Biochemist: The target is a bacterial TrfB transcriptional repressor protein domain-containing protein.

Target sequence: MTEKQFEALAKLIRLRGGVSQEAARLVLVEGRQQVEVAAVLNTTPQAVANVIRRCKTAIELAKTVSDEPDER

Starting binder: SEEEIEELRKVIREIYEREIAEAIKNGEDPEEVPADVLAEAVRKFKSIFSAREILKVHHEVAVEVLKELGLTYDMTEEEMLDLMKAIVNN

Structure prediction before any mutation:
């Protein structure tokens, strides 16, 4: 995904900077592996997997909602 | 109908209570909960309600639930829609 798409995602799920937001960016925008990102940011693979799960849930939500016509 | 809307509100409230309790137990920030709650509500109710109806009820519950925690939910349903559209568009 692009940097602009990621910025919207981070706002939607309220990532407020820090390690979780940077971990998600490195995986989703730069395409890095979760294990690599955990090592680089000195955090756990579990923490990276958790934020990626939240991101993927929100992406799926956005796709579902965006497929519906606007009623008002 | 009013009965269906009230059931939707009740279920969203129950999801919020569960997710906030889990976030607090895990040392996570409860302000991050609303998107996960909305996602579950959409999955459960998309066959009965439009996404717009679910978003409206979700916003009402989010304001109420976060206020009970001494927090402010300042994201409007239109802002959430705009963000979701930005996520899926290039």
């Amino acid at each position: 995904m692009t940097e602009k798409q990621f910025e919207a995602l981070a706002k939607l799920i309220r990532l407020r900077g820090g390690v979780s937001q940077e971990a998600a960016r490195l995986v989703l925008v730069e395409g890095r592996q979760q294990v690599e990102v955990a090592a680089v940011l000195n955090t756990t693979p579990q923490a990276v997997a958790n934020v990626i799960r939240r991101c993927k849930t929100a992406i799926e939500l956005a796709k579902t909602v965006s497929d519906e016509p606007d009623e008002r | 109908s009013e009965e269906e809307i009230e059931e939707l509100r009740k279920v969203i409230r129950e999801i919020y209570e569960r997710e906030i309790a889990e976030a607090i137990k895990n040392g996570e920030d409860p302000e991050e909960v609303p998107a996960d709650v909305l996602a579950e509500a959409v999955r459960k109710f998309k066959s009965i309600f439009s996404a717009r109806e679910i978003l409206k009820v979700h916003h009402e519950v989010a304001v109420e639930v976060l206020k009970e925690l001494g927090l402010t939910y300042d994201m409007t349903e239109e802002e959430m829609l705009d963000l979701m559209k930005a996520i899926v568009n290039n």

Structural biologist: All structures and binding changes here come from computational prediction, not measurement.

Biochemist: The first round is M84Y. What does the binder's Met84 touch?

Structural biologist: It sits in helix 4, against the target's Leu12, Leu61, Ala62 and Val65. Predicted binding is much weaker with tyrosine. The Val65 contact disappears and binder helix 2 loses some packing, so the ring is probably too bulky for this hydrophobic patch.

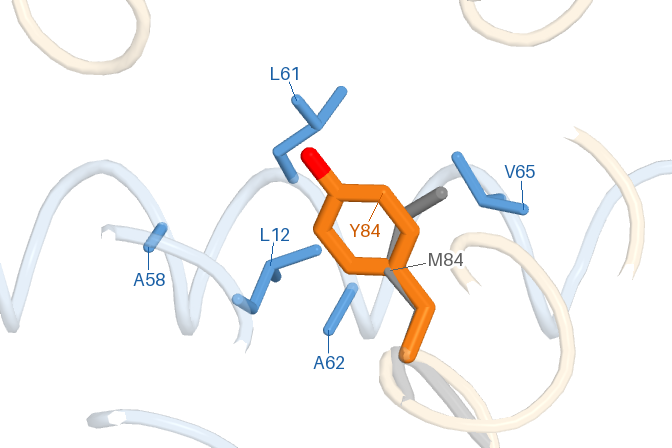
M84Y near target Leu12, Leu61, Ala62 and Val65, with the old side chain gray, the new one orange and target residues blue. Dashes in these pictures mark polar contacts in a single prediction; the text follows the consensus of the predictions, so the two can differ.

Biochemist: What about K46E, in helix 2?

Structural biologist: Lys46 only grazes the target's Thr64, and the substitution is predicted to be harmless. Glutamate is equally peripheral, which may be why charge matters little. We keep the starting design.

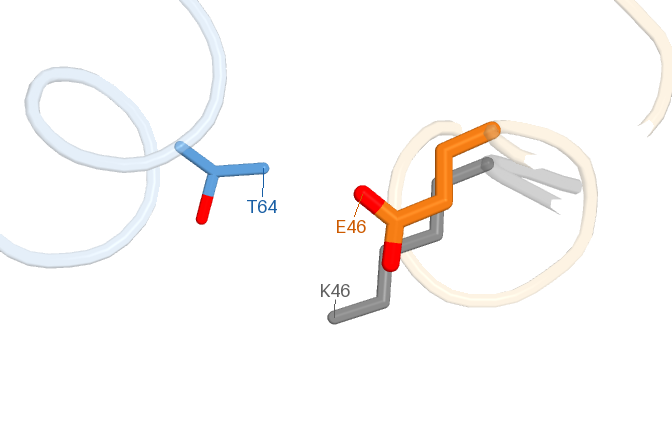
K46E beside target Thr64.

Biochemist: And D74R?

Structural biologist: Asp74, in a loop, forms a salt bridge with the target's Arg14. The substitution is predicted to impair binding. Arginine finds no steady contact, plausibly because it brings positive charge toward a positive residue.

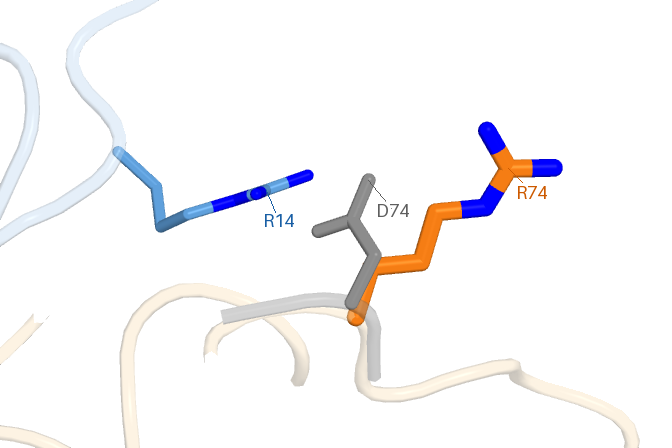
D74R beside target Arg14.

Biochemist: How does R52Y fare?

Structural biologist: Arg52, in helix 3, has no stable target contact. The modelled interaction gets stronger, making this the running best. Tyrosine has no stable contact either, so the interface doesn't explain the gain.

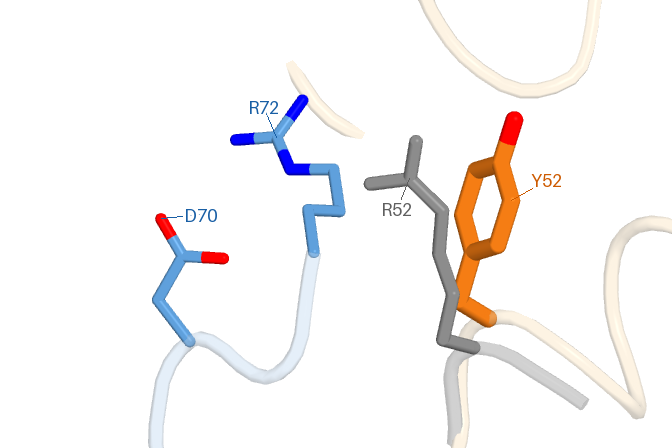
R52Y with target Asp70 and Arg72.

Biochemist: Next comes E31N+A51S.

Structural biologist: Glu31, in helix 2, makes salt bridges with the target's Arg14 and Arg16, plus a backbone hydrogen bond to Arg14. Ala51, in helix 3, rests on target Val65 and bonds through the backbone to Glu68. The pair is superior by the score and joins Tyr52 in the running best. Asn31 trades the salt bridges for packing and added hydrogen bonding with Arg14, while Ser51 adds a hydrogen bond to Glu68. Either could be responsible.

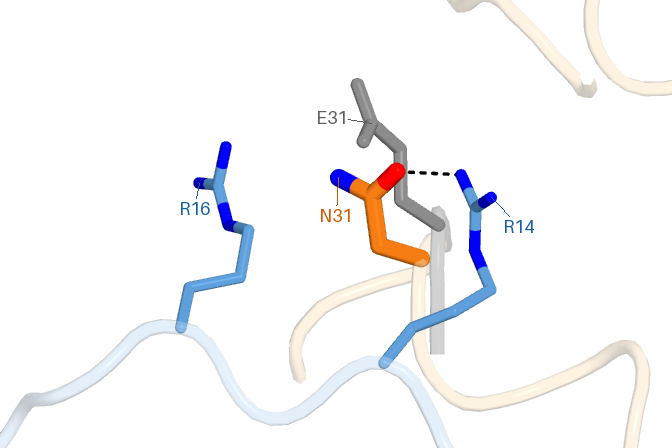
E31N beside target Arg14 and Arg16.

Biochemist: What happens with A35L+V42L?

Structural biologist: Both are in helix 2, Ala35 against the target's Ile13 and Val42 against its Leu61. Together they are predicted to be very harmful. The leucines keep those contacts and Leu35 reaches Leu12, but the binder loses salt bridges to Arg54 and Arg16. The extra bulk may displace the helix.

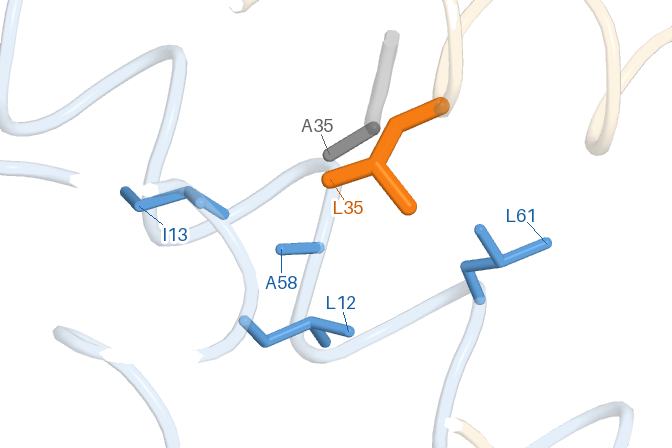
A35L among target Leu12, Ile13, Ala58 and Leu61.

Biochemist: And E28G+K85M?

Structural biologist: Glu28, in a loop, pairs with the target's Arg54, and Lys85, in helix 4, with its Asp70. Predicted binding is weaker. Gly28 has no lasting contact and Met85 settles against target Ser66, which apparently cannot make up for the lost salt bridges.

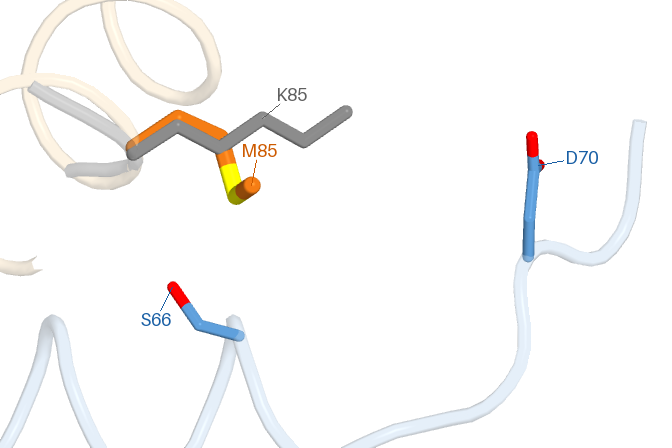
K85M near target Ser66 and Asp70.

Biochemist: What does S51A do?

Structural biologist: Ser51 touches the target's Val65 and bonds to Glu68 through both backbone and side chain. The score is essentially unchanged, and serine stays. Alanine loses only the side-chain bond, which suggests that Asn31 supplied the gain from E31N+A51S.

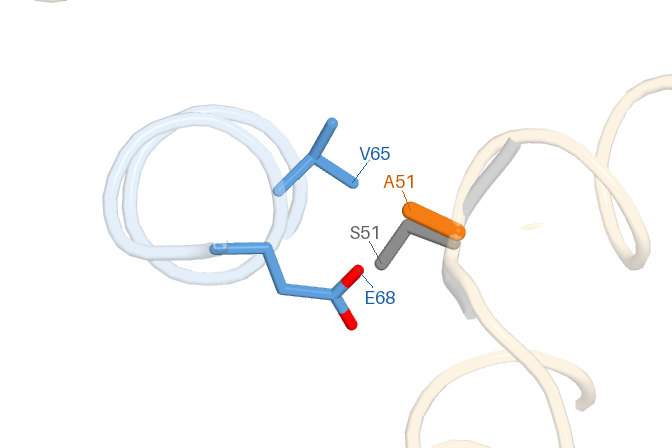
S51A beside target Val65 and Glu68.

Biochemist: Then L38M+S51D?

Structural biologist: Leu38, in helix 2, lies against the target's Leu61, and Ser51 meets Val65 and Glu68. The modelled interaction gets far weaker. Met38 and Asp51 retain the packing, but all bonding from position 51 to Glu68 vanishes. Repulsion between the carboxylates is plausible, though methionine may contribute.

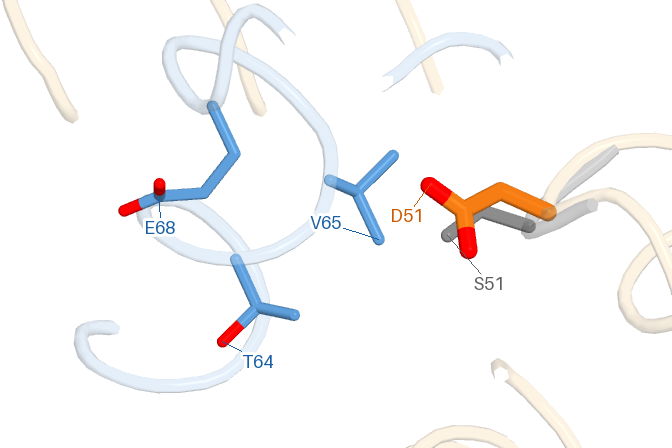
S51D near target Thr64, Val65 and Glu68.

Biochemist: How about N31R+L83A?

Structural biologist: Asn31 holds the target's Arg14, while Leu83, in helix 4, covers its Ala8, Lys11 and Leu12. This design is inferior by the score. Arg31 leaves Arg14 and sits against the like-charged Arg16, and Ala83 hardly reaches the target. Repulsion and lost packing could both matter.

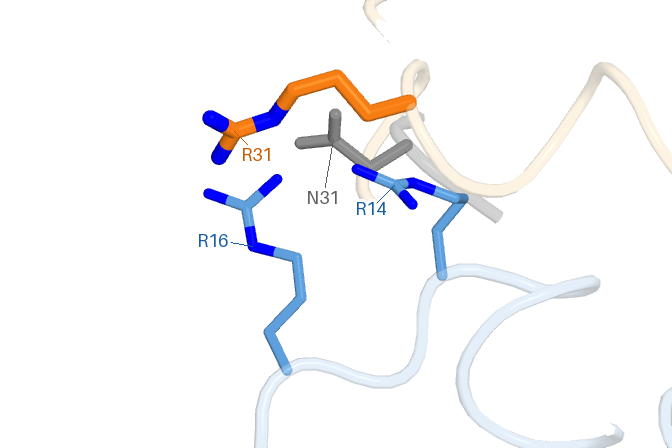
N31R near target Arg14 and Arg16.

Biochemist: What comes of P34S?

Structural biologist: Pro34, in helix 2, just brushes the target's Arg14. Replacing it is predicted to be harmful. Serine makes only faint contact with Leu12 and Arg14, while the binder's Asn31 and Glu32 lose backbone hydrogen bonds to Arg14 and Arg54, respectively. Proline's rigidity may position those neighbours.

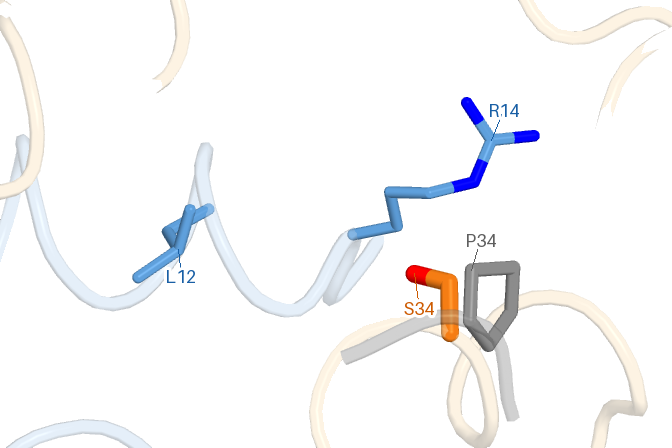
P34S near target Leu12 and Arg14.

Biochemist: And N31D+Y52R?

Structural biologist: Asn31 bonds to and packs against the target's Arg14, and Tyr52 skims its Glu71. Predicted binding weakens. Asp31 forms salt bridges with Arg14 and Arg16, but the binder's Glu28 and Asp36 lose theirs with Arg54, and Arg52 has no steady partner. Undoing the earlier tyrosine gain could explain this, so aspartate's own effect is unclear.

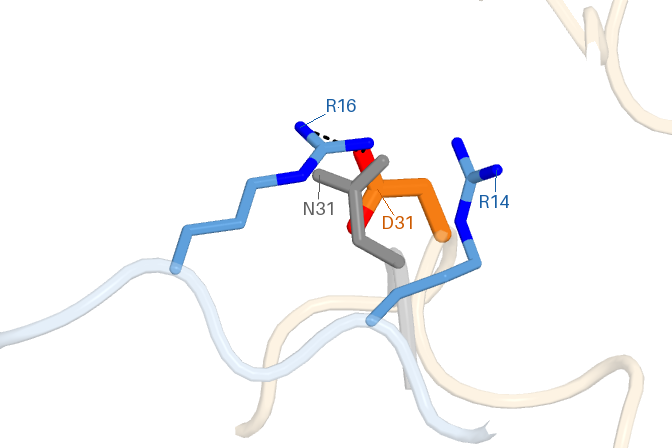
N31D beside target Arg14 and Arg16.

Biochemist: What about E32K+V33I, both in helix 2?

Structural biologist: Glu32 contacts the target's Leu15 and holds Arg54 through packing, a salt bridge and a backbone hydrogen bond. Val33 scarcely meets Arg54. The pair is predicted to impair binding. Lys32 stays against Arg54, Ile33 makes no regular contact, and several binder contacts with Arg14 go. Charge repulsion is the likelier cause.

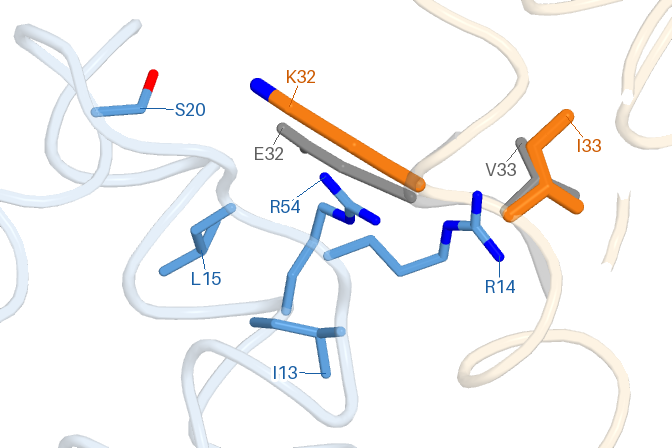
E32K+V33I with target Ile13, Arg14, Leu15, Ser20 and Arg54.

Biochemist: How does Y52R+M75W compare?

Structural biologist: Tyr52 lightly touches the target's Glu71, and Met75, in a loop, leans on its Leu12. The result is inferior by the score. Arg52 again lacks a partner, and Trp75 exchanges Leu12 for packing and hydrogen bonding with Lys11. Losing Tyr52 may be enough to account for the drop.

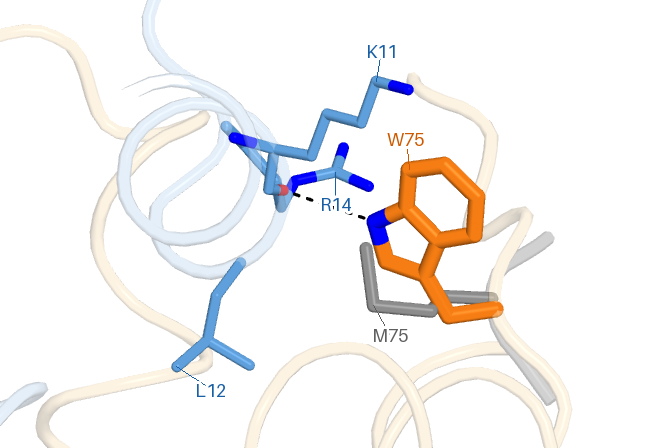
M75W near target Lys11, Leu12 and Arg14.

Biochemist: And E32K+D74N?

Structural biologist: Glu32 pairs with the target's Arg54, while Asp74 by now only grazes Arg14. Predicted binding is far weaker. Lys32 again faces a like charge, Asn74 remains marginal, and the binder's Asn31 loses its hydrogen bonds to Arg14. Stripping negative charge from beside these arginines probably hurts, though neither substitution is isolated.

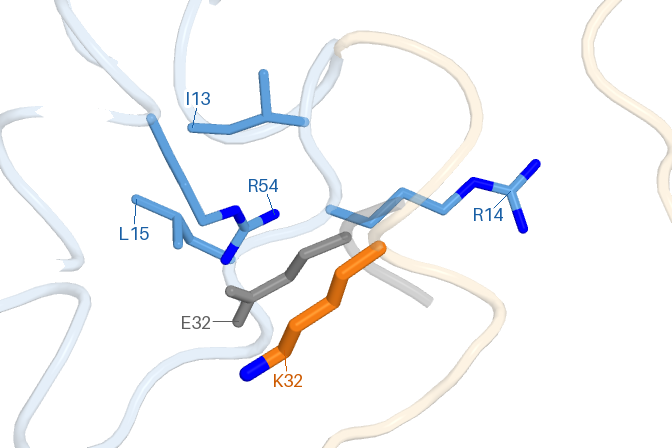
E32K with target Ile13, Arg14, Leu15 and Arg54.

Biochemist: What does M84L give?

Structural biologist: Met84 still lies against the target's Leu12, Leu61, Ala62 and Val65. The substitution is predicted to be harmless but no improvement, so methionine stays. Leucine preserves all those contacts, unlike tyrosine, suggesting the site suits a medium-sized aliphatic side chain.

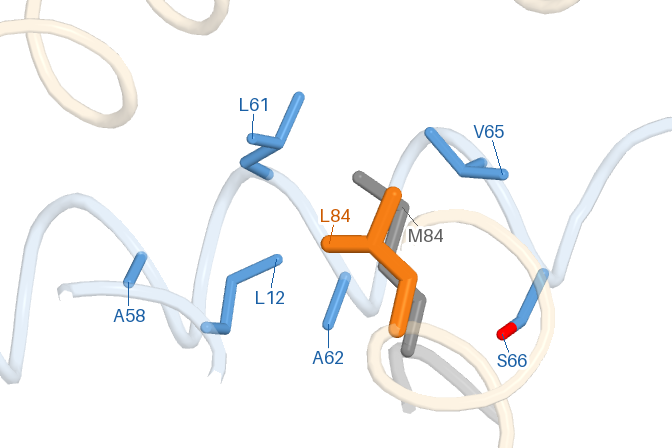
M84L among target Leu12, Leu61, Ala62 and Val65.

Biochemist: Which design is best overall?

Structural biologist: The one carrying E31N+A51S+R52Y. It is far superior to the start by the score, and its interface is predicted with confidence.

Final binder: SEEEIEELRKVIREIYEREIAEAIKNGEDPNEVPADVLAEAVRKFKSIFSSYEILKVHHEVAVEVLKELGLTYDMTEEEMLDLMKAIVNN

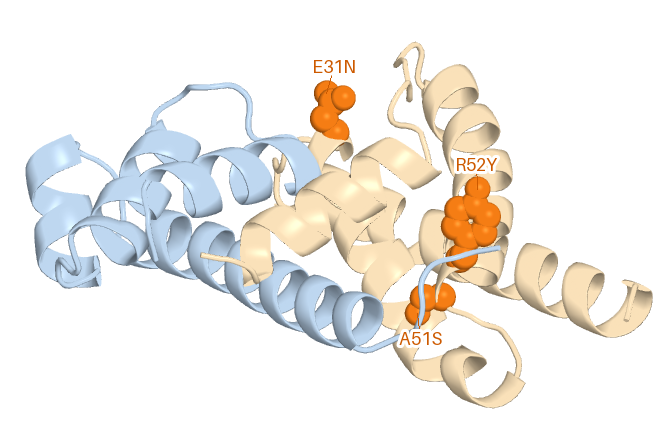
The final complex, with the target pale blue, the binder pale orange and side chains that differ from the start as orange spheres.

Biochemist: So what does this target want from a binder?

Structural biologist: The predictions favor a snug hydrophobic core with polar edges. The binder's Ala35, Leu38, Ala39, Val42, Met75, Met80, Leu83, Met84, Ile87 and Val88 cover the target surface around Leu12, Ile13, Leu61 and Ala62, and leucine also serves at 84. Acidic binder residues at 28, 29, 32 and 36 meet the target's Arg16, Arg53 and Arg54, while Lys85 pairs with its Asp70. The binder does well with Asn31 against target Arg14, proline at 34, serine or alanine at 51, and tyrosine at 52, that last for unclear reasons.

The predictions disfavor tyrosine at binder position 84 and arginine at 74. On the less certain evidence of paired substitutions, they also argue against enlarging 35 and 42 together, shrinking 83, putting positive charge at 31 or 32, and placing an acid at 51 beside the target's Glu68.